A binder for the small ribosomal subunit protein bS20 from Actinomycetota faces two kinds of chemistry at this site. One part is helical, with hydrophobic side chains set among charged ones. The other is a C-terminal tail of mostly small residues, which offers exposed backbone but little to grip. Here a 123-residue nanobody spans both.

Target sequence: MPSCSTCVTFSWFRTITSKRSFKVPAPSKRDKQSARTHELNKPVRTRLRNISKNFYKAIESGDTERATQLRDDAQKAYDKAASKGIIHPNKASRKTSRLDKALAGTGSEA

Starting nanobody: QVQLQESGGGLVQPGGSLRLSCAASGDFFKLISVGWYRQAPGHQRELVAVKGAVRPDEYTESVKGRFTISRDNARKMVYLQMNSLKPEDTAVYYCNARRFRYNDGRPKWYDYWGQGTQVTVSS

A model of the two together, with the target as the first chain:
Amino acid sequence: MPSCSTCVTFSWFRTITSKRSFKVPAPSKRDKQSARTHELNKPVRTRLRNISKNFYKAIESGDTERATQLRDDAQKAYDKAASKGIIHPNKASRKTSRLDKALAGTGSEA
Amino acid sequence: QVQLQESGGGLVQPGGSLRLSCAASGDFFKLISVGWYRQAPGHQRELVAVKGAVRPDEYTESVKGRFTISRDNARKMVYLQMNSLKPEDTAVYYCNARRFRYNDGRPKWYDYWGQGTQVTVSS
Repeated sequence: MPSCSTCVTFSWFRTITSKRSFKVPAPSKRDKQSARTHELNKPVRTRLRNISKNFYKAIESGDTERATQLRDDAQKAYDKAASKGIIHPNKASRKTSRLDKALAGTGSEA
Repeated sequence: QVQLQESGGGLVQPGGSLRLSCAASGDFFKLISVGWYRQAPGHQRELVAVKGAVRPDEYTESVKGRFTISRDNARKMVYLQMNSLKPEDTAVYYCNARRFRYNDGRPKWYDYWGQGTQVTVSS
């Protein structure tokens, strides 16, 4: 029986069906450290959001004396977070400026 | 809802005085700022005076020392005392108020406007 005329014909398909499964990336050392840093900073960012929220609620209710105190508290918290590298100093300045505009009654976007 | 109604406009001689009034209905206490704007024919509406949450009140330069904004929370009134009136003060004057709503984390400002009252300063 002559040798089967095998299959050199299959060599021209060799490159098409390399099925690389979608890599689910395993967490790298950097990814794990970034996740830990995010968890450590989360309480600070939550505090920043809550102080800002309470300020805007005071503005909404017309309690301007409380809003002024909360503005000062927020500035201190933003500045502390910026000094710790949790937020950029420019972000801290923009957030404080937004609060001051709200107190002046010149806030953006009606 | 807040509605604003101006009154007190009219014709006055140069050097004269007028007191504009703005009556508010609804939740006046929640209006974080109140103010007056004016629009002369062919011009854009411009700020005249604003009373916000903090002092001092703001005035456009051309009216400083002549105009005084005031607010009476008990009567739900905003006033503009206009002294030493000049022909260039001729305009329609609008009462404005601004309220803030928190909207679950996205701040929004709401503006309320009156219909306007004509002030004419001429000899």

Residues are numbered sequentially along each chain, not by an antibody scheme. Every structure and binding outcome here is computed, and none comes from measurement. Each candidate is a single edit to the running best, initially the starting nanobody.

## Candidate 1: Y102K

Y102K is evaluated for its effect on binding, and the prediction is unfavorable. In CDR3, the binder's Tyr102 lies against the target's Lys53 and Tyr56, while its backbone hydrogen-bonds to Glu60. With lysine, no reliable pose emerges. Removing the ring and placing a positive charge near the target's Lys53 may both contribute.

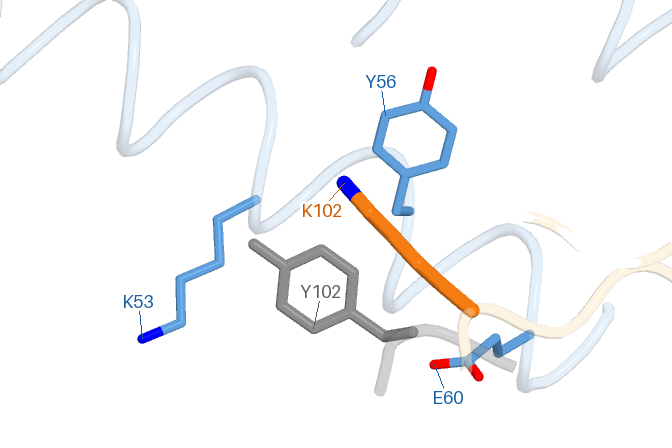
Y102K beside the target's Lys53, Tyr56 and Glu60, with the old side chain gray, the new one orange and target residues blue. The close-ups each come from a single predicted structure, whose polar contacts are dashed; only those that persist from model to model count as bonds in the text.

## Candidate 2: E58R

Carrying E58R, the binder forms a predicted interaction that roughly matches that of the running best. Its CDR2 Glu58 has no consistent contact, and arginine only grazes the target's Thr106. The binder's Arg98 adds packing on the target's Gly105, but the charge reversal seems too peripheral to matter.

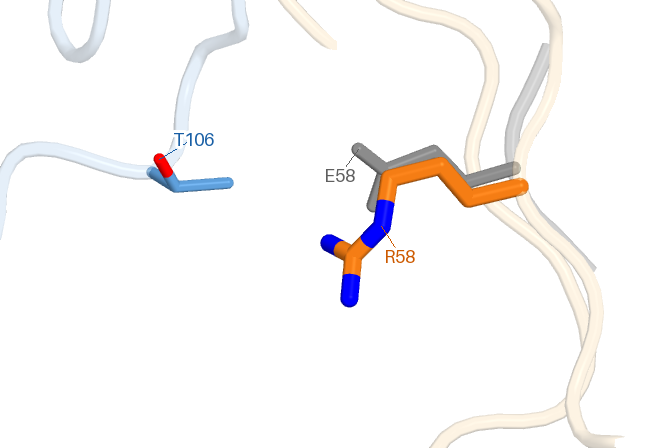
E58R near the target's Thr106.

## Candidate 3: S33V

The S33V variant is predicted to bind better and becomes the running best. Serine and valine at this CDR1 position both only brush the target's Ala104 and Gly105. The new contact is next door, where the binder's Ile32 meets the target's Thr64. Valine favors extended backbone and may steady this segment, an indirect benefit.

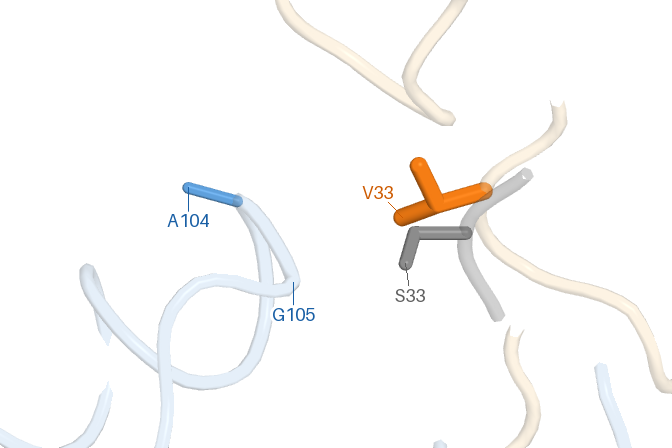
S33V beside the target's Ala104 and Gly105.

## Candidate 4: G52R

In modelled binding, the G52R variant is improved, and the edit is carried forward alongside S33V. The binder's Gly52, in CDR2, makes no lasting contact. Arginine rests against the target's Ala104 and hydrogen-bonds to its backbone, while the binder's Val33 settles onto the target's Gly105. Ala104 ends a helix, where unpaired carbonyls and the helix dipole generally suit a positive hydrogen-bond donor.

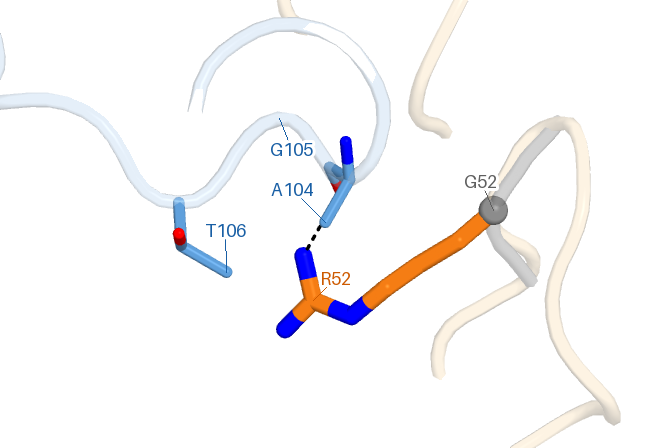
G52R with the target's Ala104, Gly105 and Thr106.

## Candidate 5: F100V

For F100V, the predicted effect on binding is strongly unfavorable. The binder's Phe100, in CDR3, covers Tyr56, Ile59 and Glu60 on a target helix. The valine variant has no dependable pose. Valine is hydrophobic too, but short and branched near the backbone, so it probably cannot reach this patch.

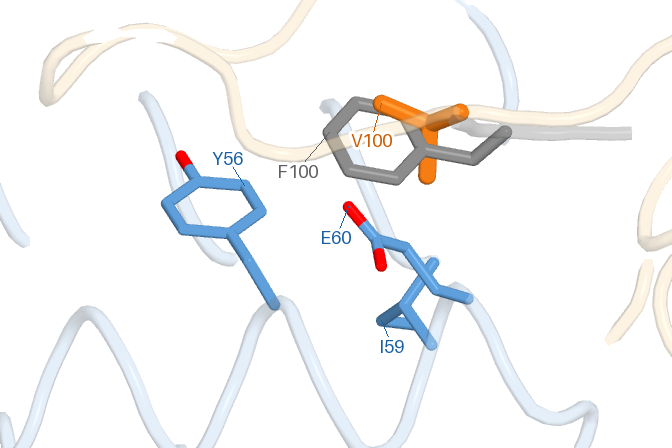
F100V with the target's Tyr56, Ile59 and Glu60.

## Candidate 6: W109T

In the presence of W109T, predicted binding appears greatly diminished. The binder's Trp109, in CDR3, spreads across the target's Ala102, Gly105, Gly107 and Ser108, and shares a backbone hydrogen bond with Ala110. Threonine merely skims the tail.

The binder's Arg98 also loses its bond to the target's Gly107, and its Asp111 leaves the target's Glu109. New packing of the binder's Pro107 on the target's Tyr56 does not compensate. The tail seems to need a broad surface to lie on.

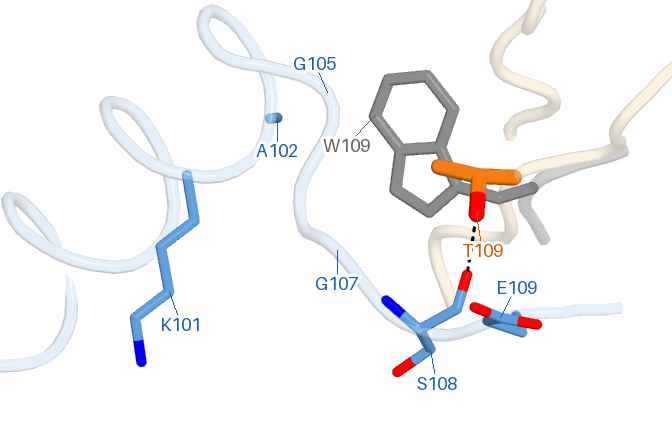
W109T with the target's Ala102 and tail residues including Gly105, Gly107 and Ser108.

## Candidate 7: Y102D

When Y102D is evaluated, the computed call is strongly unfavorable. In the running best, the binder's Tyr102 contacts the target's Lys53, Tyr56 and Lys57 and keeps its backbone bond to Glu60. Aspartate scarcely reaches Glu60, the pose shifts, and the binder's Arg98, Lys108 and Trp109 each lose a tail contact. Since both charges fare badly here, the ring's packing probably matters more than pairing with the target's lysines.

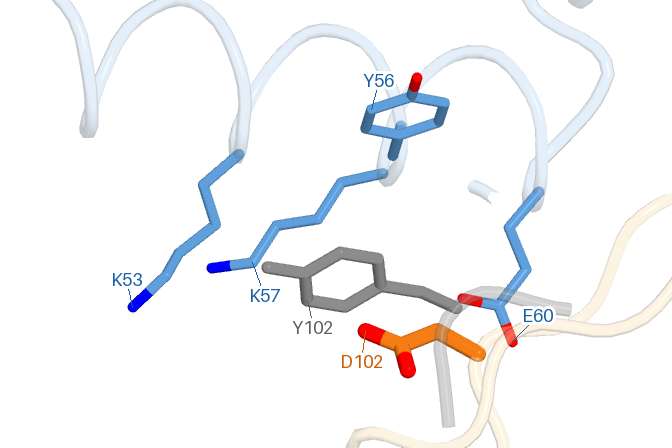
Y102D with the target's Lys53, Tyr56, Lys57 and Glu60.

## Candidate 8: R98K

With R98K, the modelled interaction is about as strong as that of the running best. The binder's Arg98, in CDR3, hydrogen-bonds to the backbone of the target's Gly105 and Gly107, whereas lysine only brushes Ser108 and Glu109.

The binder's Lys108 and Trp109 lose tail contacts, but its Arg52 gains packing on the target's Thr106 and a salt bridge to Glu109. These exchanges may cancel. Arginine stays at position 98.

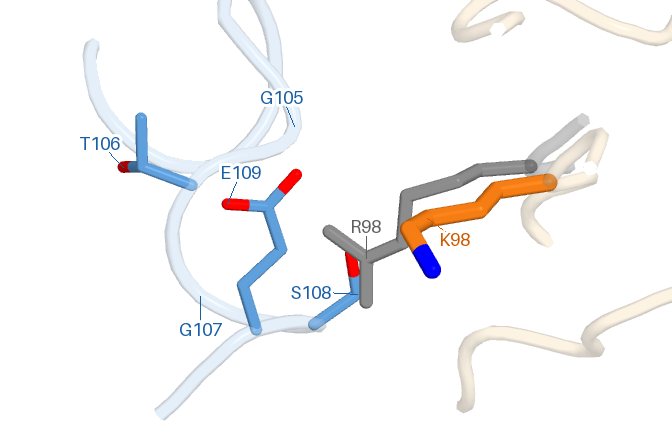
R98K along the target's tail from Gly105 to Glu109.

## Candidate 9: K108Q

The K108Q variant brings no predicted gain or loss. Lysine and glutamine at this CDR3 position both lean on the target's last residue, Ala110. Either can supply methylene groups for that contact, and the charge appears dispensable.

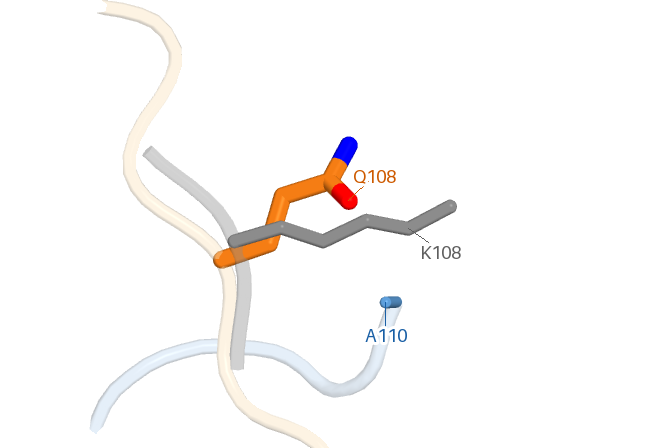
K108Q beside the target's Ala110.

## Candidate 10: W109I

As far as predicted binding goes, the W109I variant is severely impaired. Of tryptophan's contacts, isoleucine keeps only the target's Gly105. The binder's Arg98 loses its bond to the target's Gly107, and its Tyr102 parts from the target's Lys53 and Lys57. Hydrophobicity alone seems insufficient: like threonine, isoleucine lacks a flat face.

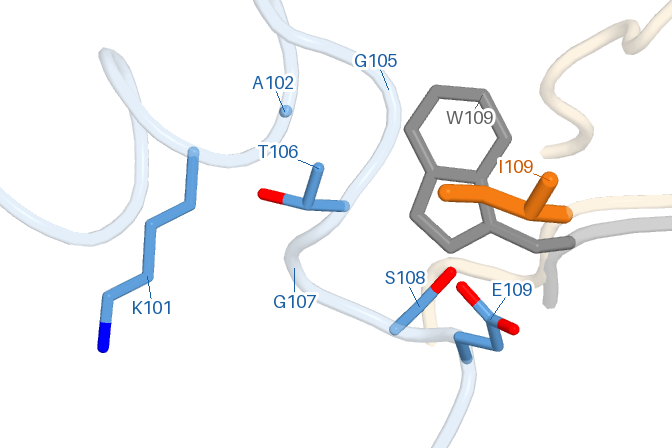
W109I with the target's Ala102 and tail residues including Gly105, Gly107 and Ser108.

## Candidate 11: R52W

The computed effect of R52W on binding is unfavorable. Tryptophan packs against the target's Ala104 and Thr106 but lacks arginine's hydrogen bond to the Ala104 backbone. The binder's Ile32 gains the target's Gly62, yet its Val33 and Ala53 lose packing and its Arg98 loses a backbone bond. A slender, charged donor apparently suits this helix end better than a rigid ring.

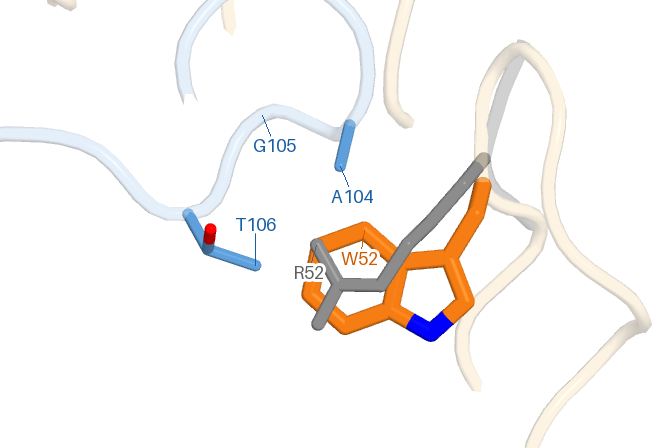
R52W with the target's Ala104, Gly105 and Thr106.

## Candidate 12: F29Y

With F29Y present, modelled binding appears unaffected. Phenylalanine and tyrosine at this CDR1 position both make only glancing contact with the target's Ser61 and Gly62. The added hydroxyl finds no steady partner on the target.

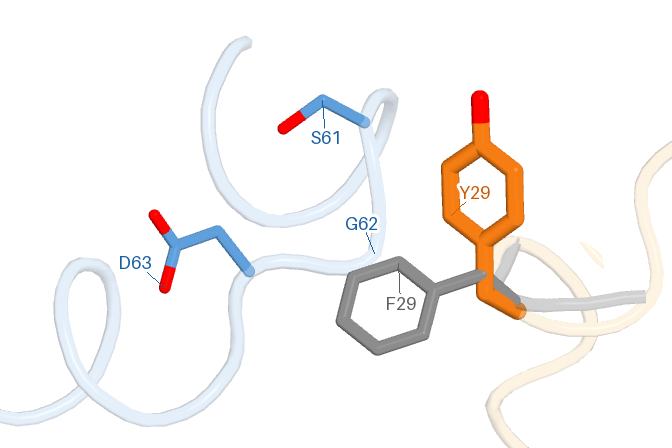
F29Y near the target's Ser61, Gly62 and Asp63.

## Candidate 13: R98T

Evaluation of R98T returns a strongly unfavorable prediction. The binder gives up the arginine that bonds to the target's Gly105 and Gly107, and no credible pose results. Lysine is tolerated without those bonds, so the likelier cause is threonine's lack of length, positive charge or both.

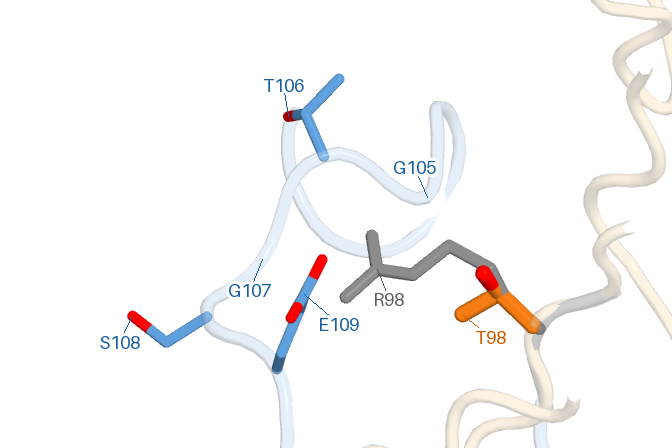
R98T, laid onto the earlier design's pose, with the target's Gly105 to Glu109.

## Candidate 14: W109F

Carrying W109F, the binder is expected to hold the target about as well as the running best does. Phenylalanine preserves the packing on the target's Ala102, Gly105, Gly107 and Ser108, and the backbone bond to Ala110. Elsewhere, the binder's Arg99 gains a bond to the target's Glu60 backbone, while its Ile32 leaves the target's Ile59.

Set against threonine and isoleucine, this suggests that an aromatic face is what counts, since glycines let a ring lie close to the backbone. Tryptophan is retained.

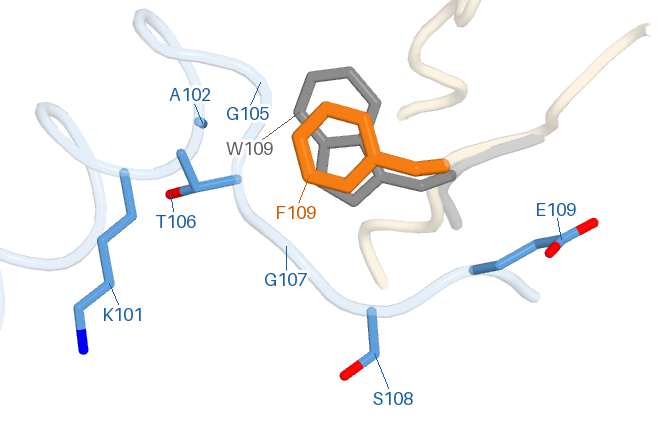
W109F with the target's Ala102 and tail residues including Gly105, Gly107 and Ser108.

## Candidate 15: R98Y

The R98Y variant is predicted to bind far worse and is dropped. Arginine's bonds to the target's Gly105 and Gly107 give way to no trustworthy pose. Tyrosine is large and can donate a hydrogen bond, but it is neutral and stiff. The substitutions here together point to a need for a long, flexible cation.

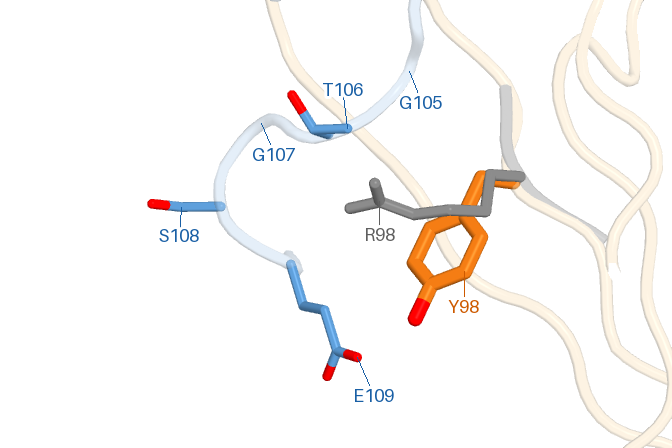
R98Y, laid onto the earlier design's pose, with the target's Gly105 to Glu109.

## Candidate 16: F29W

In predicted binding, the F29W variant is essentially unchanged. Like phenylalanine, tryptophan only grazes the target's Ser61 and Gly62. At this edge of the interface, a larger ring seems to find nothing more to cover.

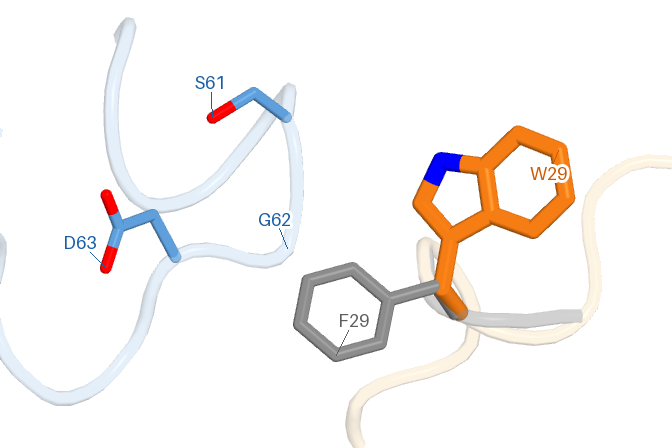
F29W near the target's Ser61, Gly62 and Asp63.

## Candidate 17: I32R

For I32R, the modelled effect on binding is unfavorable. The binder's Ile32, in CDR1, sits against the target's Ile59 and Thr64. Arginine keeps Ile59 and hydrogen-bonds to Thr64 and the Leu103 backbone. The binder's Arg52 gains the target's Thr106, but its Ala53 and Asp111 lose packing on the target's Thr64 and Glu109, respectively. The new bonds may not repay the cost of stripping water from a charge in a largely nonpolar spot.

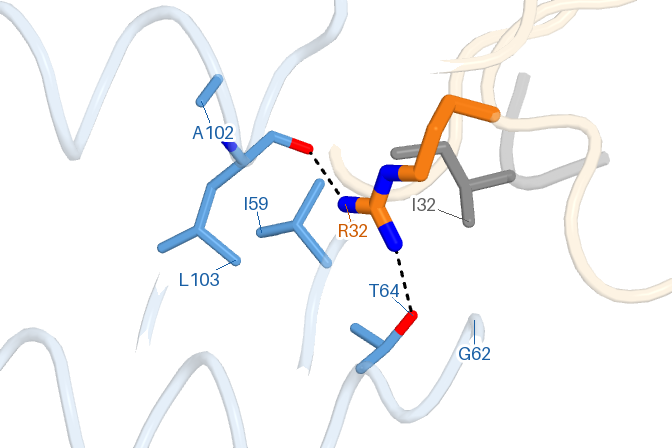
I32R among target residues including Ile59, Thr64 and Leu103.

## Candidate 18: D111T

In the presence of D111T, computed binding appears unaffected. The binder's Asp111, in CDR3, touches the target's Glu109, bringing like charges together. Threonine replaces this with a hydrogen bond, and the binder's Arg99 gains one to the target's Glu60 backbone. These contacts do not explain the absence of a gain, and aspartate stays.

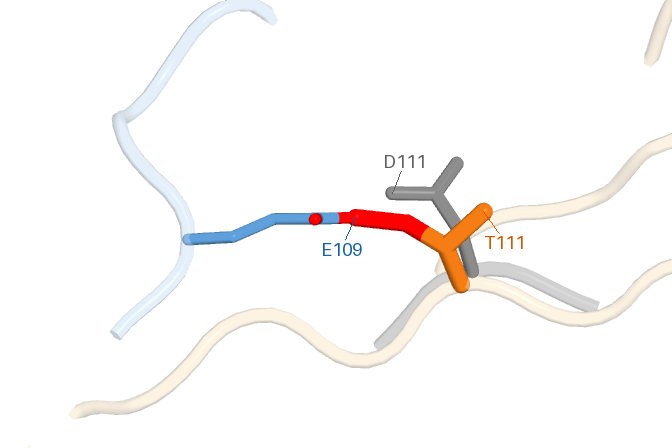
D111T beside the target's Glu109.

## Candidate 19: F100L

F100L is evaluated for its effect on binding, and the prediction is favorable, making it the running best. Leucine keeps phenylalanine's packing on the target's Tyr56 and Ile59, though not on Glu60. The binder's Arg99 now bonds to the target's Glu60 backbone, and its Pro107 meets the target's Tyr56. Meanwhile, its Ile32 leaves the target's Ile59, and its Arg101 loses a salt bridge to Glu60.

Leucine extends one carbon beyond valine, so this position seems to need hydrophobic reach rather than aromaticity. Its smaller bulk may let neighboring residues settle closer.

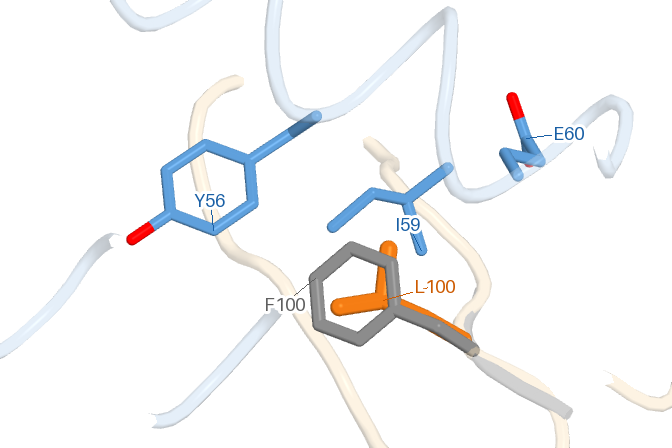
F100L with the target's Tyr56, Ile59 and Glu60.

## What the predictions favor

The best design overall carries S33V, G52R and F100L. It is predicted to bind far better than the starting nanobody, with moderate confidence in its modelled interface.

Final nanobody: QVQLQESGGGLVQPGGSLRLSCAASGDFFKLIVVGWYRQAPGHQRELVAVKRAVRPDEYTESVKGRFTISRDNARKMVYLQMNSLKPEDTAVYYCNARRLRYNDGRPKWYDYWGQGTQVTVSS

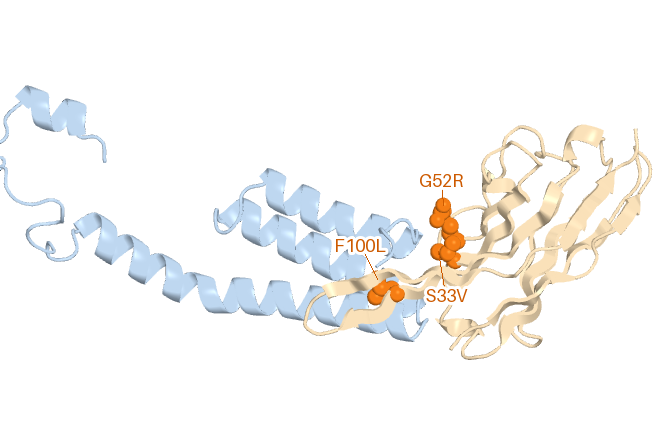
The final complex, with the target pale blue, the binder pale orange and side chains that differ from the start as orange spheres.

On the target's helical face from Lys53 to Glu60, the predictions favor nonpolar coverage. Binder position 100 does best with leucine, accepts phenylalanine and suffers badly with valine. Position 102 prefers its tyrosine ring to either charge tested. Nearby, isoleucine at binder position 32 suits the target's Thr64 region better than arginine does, and valine at 33 improves on serine.

Toward the target's C terminus, the predictions favor long cations and a flat ring. Arginine at binder position 52 engages the backbone of the target's Ala104, and does better than glycine or tryptophan. Position 98 takes arginine or lysine, while 109 takes tryptophan or phenylalanine against the glycine-rich tail. Binder positions 29, 58, 108 and 111 are indifferent to the edits tried.

The changes to avoid are short or neutral side chains at 98, nonaromatic ones at 109, charges at 32 and 102, and loss of reach at 100.